# Changing a minibinder against a bacterial ChrR-like cupin domain-containing protein

The surface this binder covers on its target, a bacterial ChrR-like cupin domain-containing protein, includes a helix rich in leucine and alanine, a hydrophobic strand flanked by loops, and a C-terminal tail that offers backbone hydrogen bonds. The binder is a four-helix protein of 67 residues.

Target sequence: MTRQPFVAWAIGAALLAALATSWAQTADHRMISPADLKWADVPSLPPGAKLAVLEGPMSEAVPFTVRIRVPANYRIPSHWHPAVERVTVLSGTFHMGLGDKLDMQKSMPVTAGGMMILQAKTPHFAWTQEETVVQLHGTGPWGVTYVNPADDPRSK

Starting binder: SREEEIAEEFANLVMTAARPGDAEAVQRLARLVKEGGPESEMRAAFEATSPNTRRNLIKLYEQIASR

Modelled complex:
Amino acid sequence: MTRQPFVAWAIGAALLAALATSWAQTADHRMISPADLKWADVPSLPPGAKLAVLEGPMSEAVPFTVRIRVPANYRIPSHWHPAVERVTVLSGTFHMGLGDKLDMQKSMPVTAGGMMILQAKTPHFAWTQEETVVQLHGTGPWGVTYVNPADDPRSK
Amino acid sequence: SREEEIAEEFANLVMTAARPGDAEAVQRLARLVKEGGPESEMRAAFEATSPNTRRNLIKLYEQIASR
């Protein structure tokens, strides 16, 4: 039997039904080592990025803290966020620039220990040469909007 | 439990799957998952999203659950 759109939708609904029996948990004091992190794919970023949540959710007007690991030679086309972005580089070099189109000549390198703070709705882009890990924190709701909608990996 | 961990991680990450036009519905879904809300309300929030967002939500859930 070939794949059917209705069957795929029904499978998605069944997965959500399983989640309906889940519990909400209140966060408390936490100590988090790197070994505790659970890395997941990031649909809002080009393929290859991984994200681990230290504190969430990213969907509410509450503090969040995540780490993003990107591979060498990674590029993020110009995009913006609905909230202030606070990015600290933990390892590697995260090249970032302002504007509507990725331009390596208009980028500034942010090395380990460096931080960049971007106000909400500021178009910016990024790229890496080596594997790079950053920590992103702020107050939600979070989101990623690409200046050019064709760059959005969630539409593909 | 395993199921609780999957649900919590999914709810924390679900906004990464949401296209900009679907943010409100995905916010509702995340809230319902964290609270353990009714299946019917979760289904309504899920169905309110665009086809691309629904596909991305399913892929995100499957990736988390397969770990």

All structures and outcomes here are computed, not measured. Each round changes the baseline, the best design so far. Changed residues always belong to the binder, and target residues are marked as such.

## Round 1: L13->M + G37->V

Per the model, this pair probably leaves affinity about the same. Binder M13 keeps leucine's contacts with target L51 and V53 and adds target A40, while position 37 remains marginal. The pose shifts, and the strand appears to tolerate either hydrophobic side chain. The starting design remains the baseline.

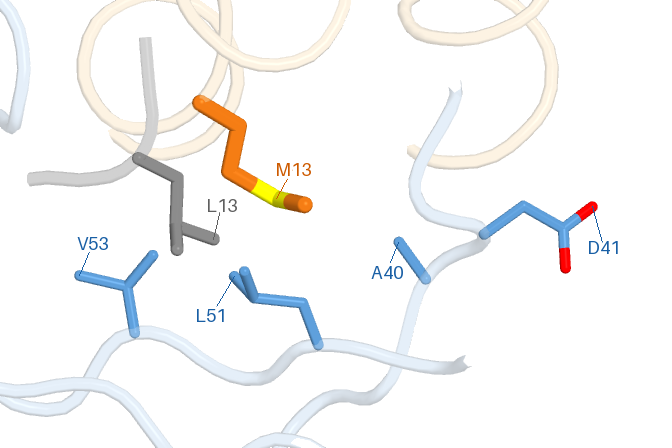
L13->M near target A40, D41, L51 and V53, with the old side chain gray, the new one orange and target residues blue. Only one of the repeated predictions is pictured each time, with dashes for its possible hydrogen bonds; the text follows the consensus of the predictions, so the two can differ.

## Round 2: N12->D + T16->A

With these changes applied, predicted binding is sharply reduced. Binder N12 lies against target V53, G56 and P57, and binder T16 against target V42. The variant cannot be placed reliably, perhaps because aspartate brings charge to a nonpolar patch or alanine fills too little space.

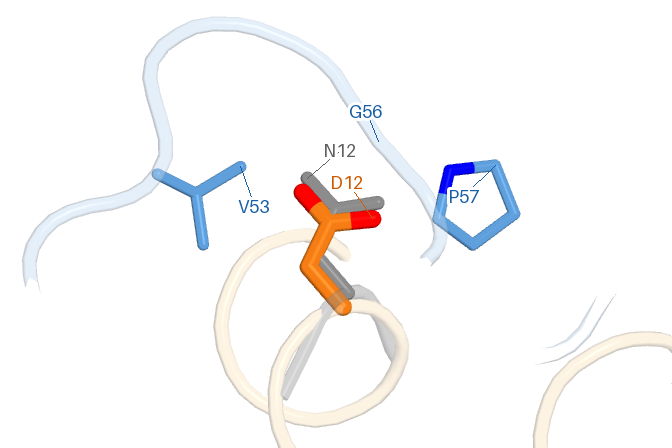
N12->D overlaid on the baseline pose, beside target V53, G56 and P57.

## Round 3: F10->K + N56->D

Think of this pair as a large downgrade to predicted binding, with no dependable pose. Lysine replaces a ring resting on target L19. Aspartate lacks the amide donor that binder N56 presumably offers the backbone of target R154. Either could be costly.

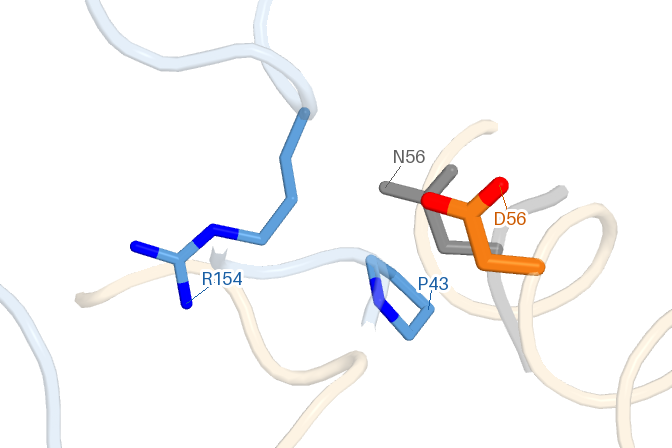
N56->D beside target P43 and R154.

## Round 4: P20->L + R31->N

The computed binding call is a heavy loss. In the baseline, binder P20 meets target T145, and binder R31 forms a salt bridge with target E60. The changes remove both a rigid ring and a positive charge, and the new placement is uncertain.

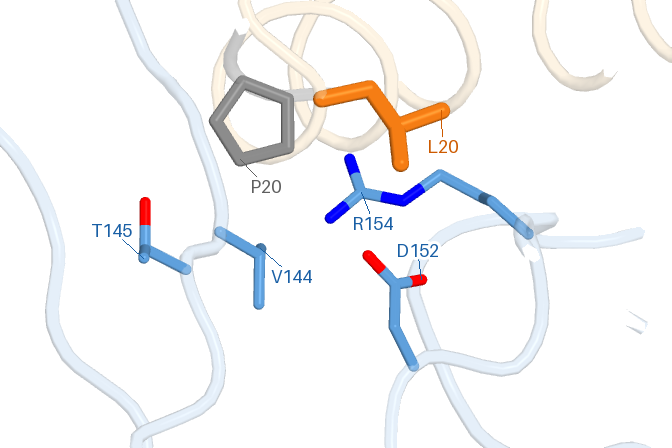
P20->L overlaid on the baseline pose, beside target V144, T145, D152 and R154.

## Round 5: A11->W + P20->R

This pair enters as a major predicted regression from the baseline. Binder A11 only grazes target P57, but tryptophan may be too large there. Arginine also replaces the proline facing target T145. No trustworthy pose emerges to distinguish these effects.

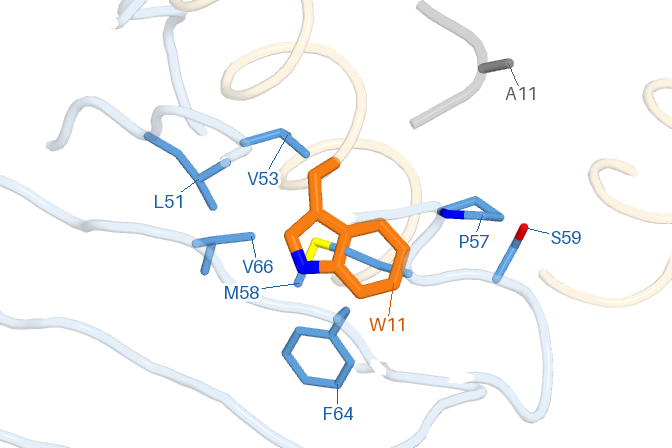
A11->W overlaid on the baseline pose, near target V53, P57, M58 and S59.

## Round 6: N56->H

For N56->H, the predicted call is better binding. In helix 4, histidine preserves the packing and backbone hydrogen bond with target R154 and also reaches target P43. Its ring plausibly adds packing surface while still serving as a donor. Elsewhere, binder Q63 gains a hydrogen bond to target D41, and binder E39 leaves target A17. This becomes the baseline.

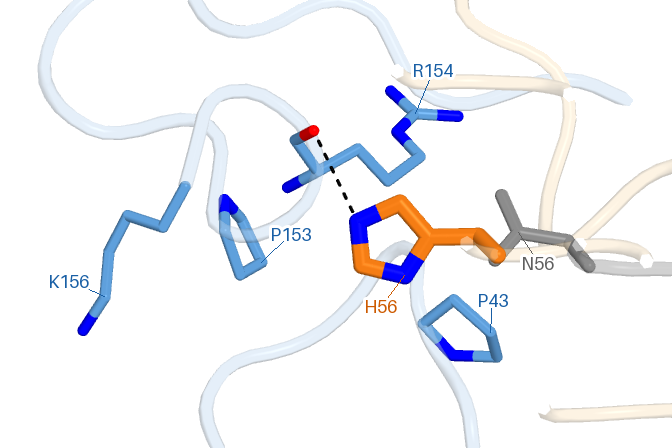
N56->H beside target P43, P153, R154 and K156.

## Round 7: Q63->K

Per the model, Q63->K probably lowers affinity greatly. Binder Q63, in helix 4, touches target A40 and hydrogen-bonds to both the backbone and side chain of target D41. Lysine yields no reliable pose despite the nearby acid, suggesting that amide geometry matters more than opposite charge.

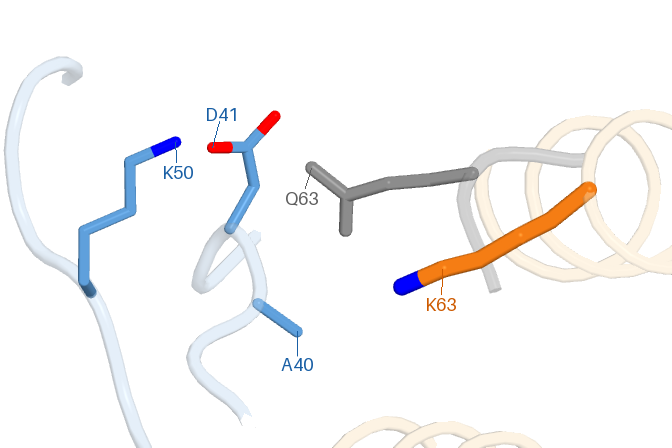
Q63->K overlaid on the baseline pose, beside target A40, D41 and K50.

## Round 8: N12->H + M15->W

With both applied, modelled binding is much weaker and the pose unresolved. Binder N12 fits against target V53, G56 and P57, and binder M15 against target S59. Bulky rings on helix 1 may crowd this target loop.

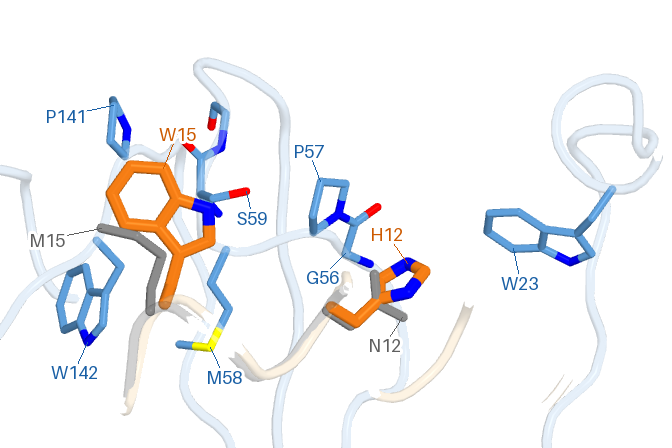
N12->H + M15->W overlaid on the baseline pose, near target G56, P57, M58 and S59.

## Round 9: T16->A + R31->Y

Consider this a steep downgrade to expected binding. Alanine again trims the side chain covering target V42, while tyrosine cannot reproduce the salt bridge to target E60. The new contacts are uncertain, and neither change is isolated.

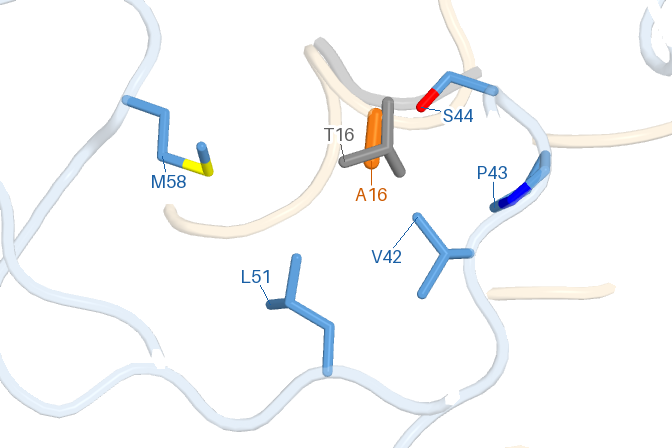
T16->A beside target V42, P43, S44, L51 and M58.

## Round 10: I6->Y + K34->F

The modelled binding call is a large loss, with no settled pose. Binder I6 has no consistent target partner, and binder K34 merely brushes target W23 and P57. These contacts do not explain the result.

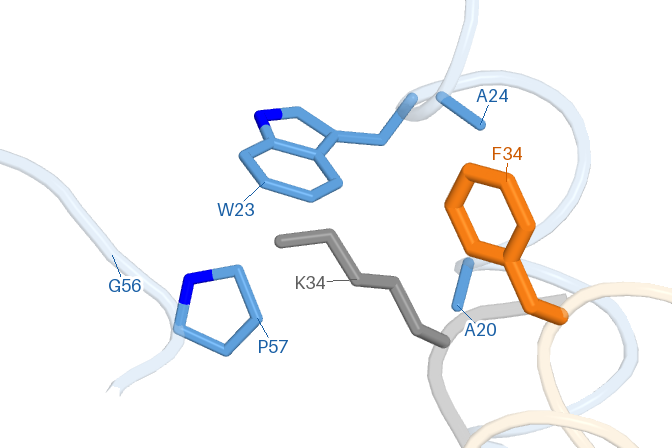
K34->F overlaid on the baseline pose, near target A20, W23 and P57.

## Round 11: G36->W + E39->M

This entry is a severe regression in predicted binding. Binder G36 skims target T21, binder E39 holds no steady contact, and the variant's placement is unclear. Replacing a loop glycine with tryptophan might strain the binder's own turn.

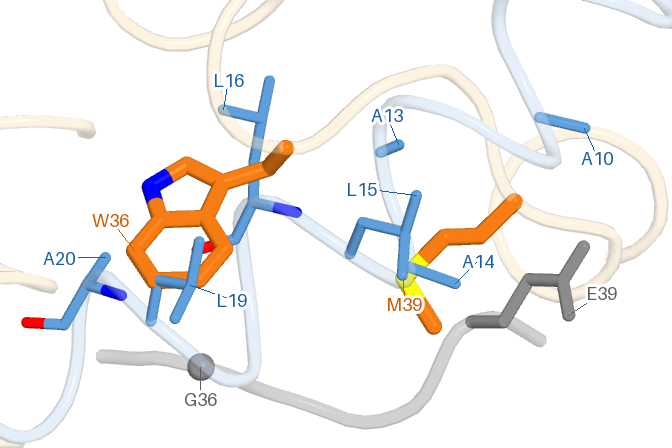
G36->W + E39->M overlaid on the baseline pose, near target A13, L16, L19 and A20.

## Round 12: Y61->S

For Y61->S, the computed call is far worse, with no credible pose. Binder Y61 touches target L15 and L19 in the starting design but lacks a steady partner in this baseline, so contacts give no clear explanation. The ring may support the helical bundle.

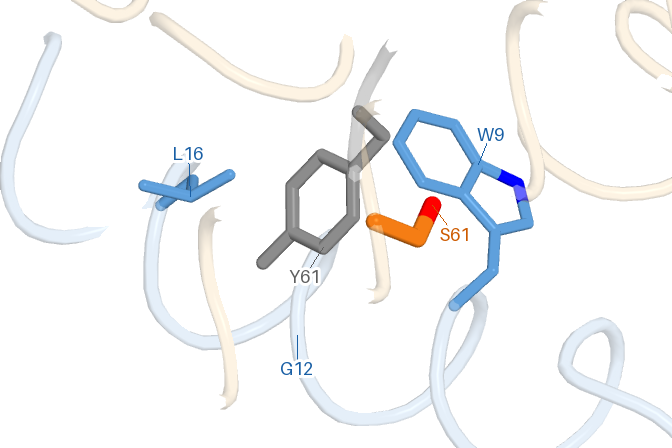
Y61->S overlaid on the baseline pose, beside target W9, G12 and L16.

## Round 13: E8->R + M42->I

Per the model, this pair probably boosts affinity. Binder E8 only brushes target W23, and R8, M42 and I42 make no steady target contact, leaving the cause unclear. Binder M15 gains target M58, while binder N12 loses target P57 and binder Q27 loses its hydrogen bond to target S59. The salt bridge from binder R31 to target E60 also disappears, so it seems dispensable. Both changes join the baseline.

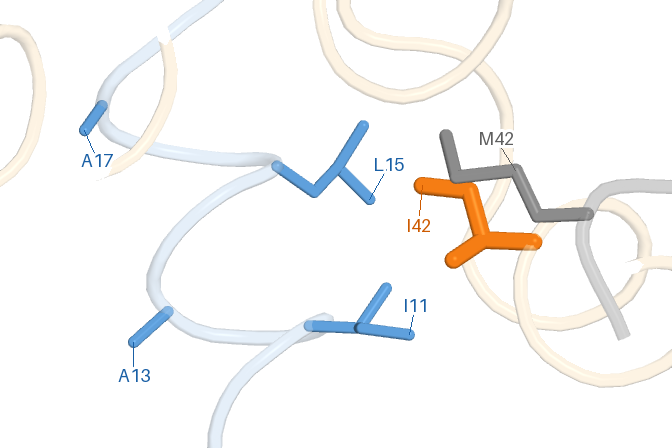
M42->I beside target I11, A13, L15 and A17.

## Round 14: N12->V + R54->E

With this pair applied, predicted binding drops steeply. Binder V12 keeps target V53 and adds target G56 and P57. Position 54, previously unengaged, forms a salt bridge with target R3, while the bridge from binder E5 to target K38 breaks. These contacts hardly explain the drop: touching more of the target is no guarantee.

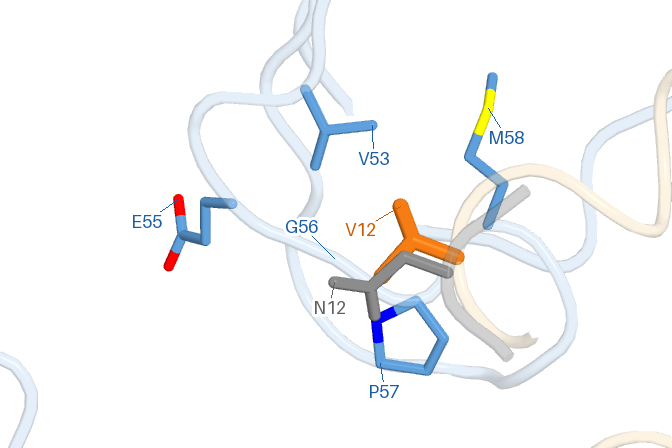
N12->V beside target V53, E55, G56, P57 and M58.

## Round 15: T16->I + R19->L

Think of this pair as an upgrade to predicted binding. Binder I16 retains target V42 and the backbone hydrogen bond with target S44, and adds target P43 and M58. Isoleucine plausibly suits these nonpolar neighbors better than threonine. In the following loop, binder L19 keeps arginine's contact with target R154 but loses target S155.

Binder N12 gains a backbone hydrogen bond with target M58, while binder Q63 loses its bond to the side chain of target D41. Neither change earns sole credit, and both join the baseline.

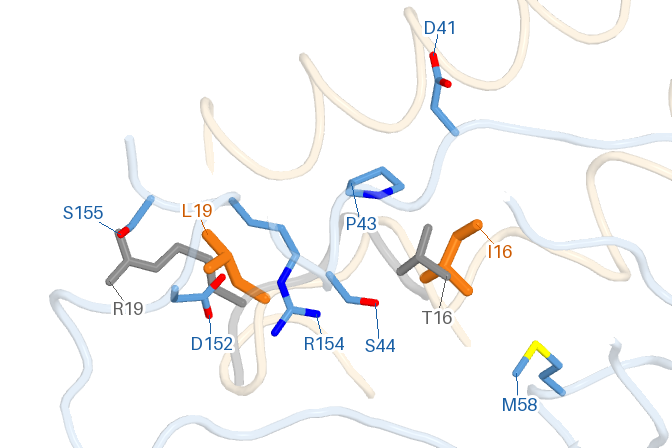
T16->I + R19->L near target P43, S44, M58, R154 and S155.

## Round 16: N12->T + P20->S

The predicted binding call is a large loss, and the pose is indeterminate. Branched threonine may fit poorly where binder N12 meets target V53 and G56 through M58. Serine also removes the proline ring that lies against target T145.

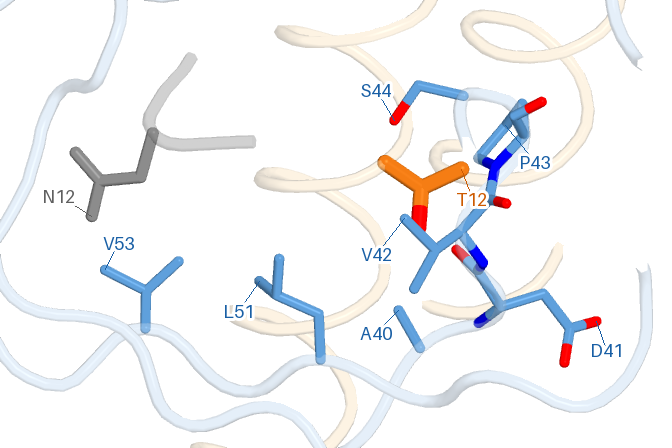
N12->T overlaid on the baseline pose, near target V42, L51 and V53.

## Round 17: L19->D + H56->D

This pair enters as a predicted regression from the baseline. Binder D19 trades packing for a salt bridge with target R154, but sits near the like charge of target D152. Binder D56 keeps target P43 yet loses both packing and hydrogen bonding with target R154, whose backbone now bonds to binder R55. Repulsion, the missing histidine or both may outweigh the new bonds, and the baseline stands.

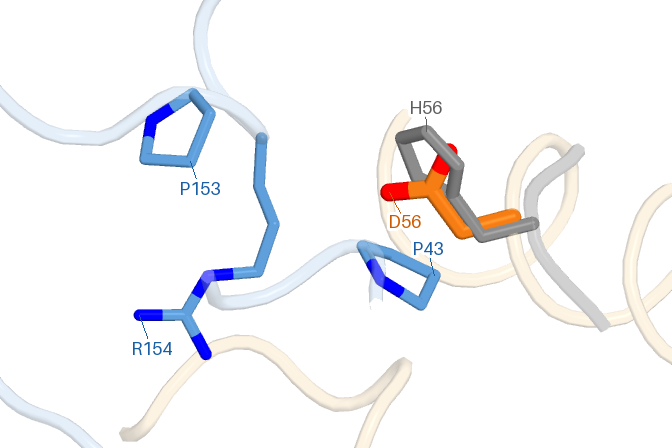
H56->D beside target P43, P153 and R154.

## The resulting design

The best design carries E8->R + T16->I + R19->L + M42->I + N56->H. It is predicted to bind far better than the start, with a confidently modelled interface.

Final binder: SREEEIAREFANLVMIAALPGDAEAVQRLARLVKEGGPESEIRAAFEATSPNTRRHLIKLYEQIASR

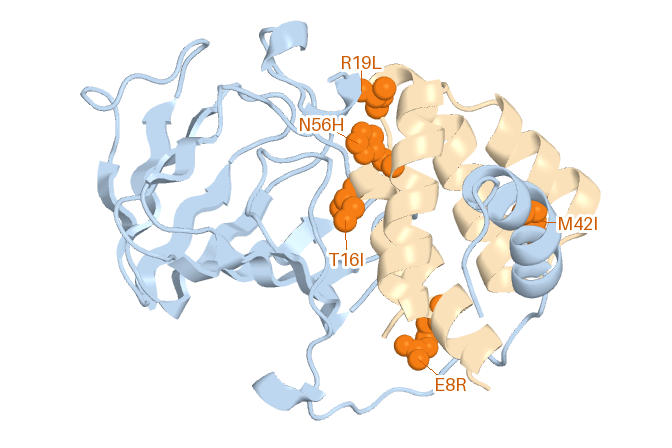
The final complex, with the target pale blue, the binder pale orange and side chains that differ from the start as orange spheres.

## What this target wants from a binder

The predictions favor a ring that can donate a hydrogen bond at binder position 56, between target P43 and R154, and glutamine over lysine at binder 63, beside target D41. They also favor tyrosine over serine at binder 61. Single changes support these preferences.

Paired changes suggest, less firmly, a substantial hydrophobic side chain at binder 16 against target V42, P43 and M58, with asparagine at binder 12, leucine or methionine at 13 and proline at 20. Nonpolar binder F10, V33, I42 and F46 cover the target's hydrophobic helix.

The predictions disfavor variants with alanine at binder 16, aspartate at 19 or 56, or new bulky aromatics in and around the first two helices, although each appears only alongside another change.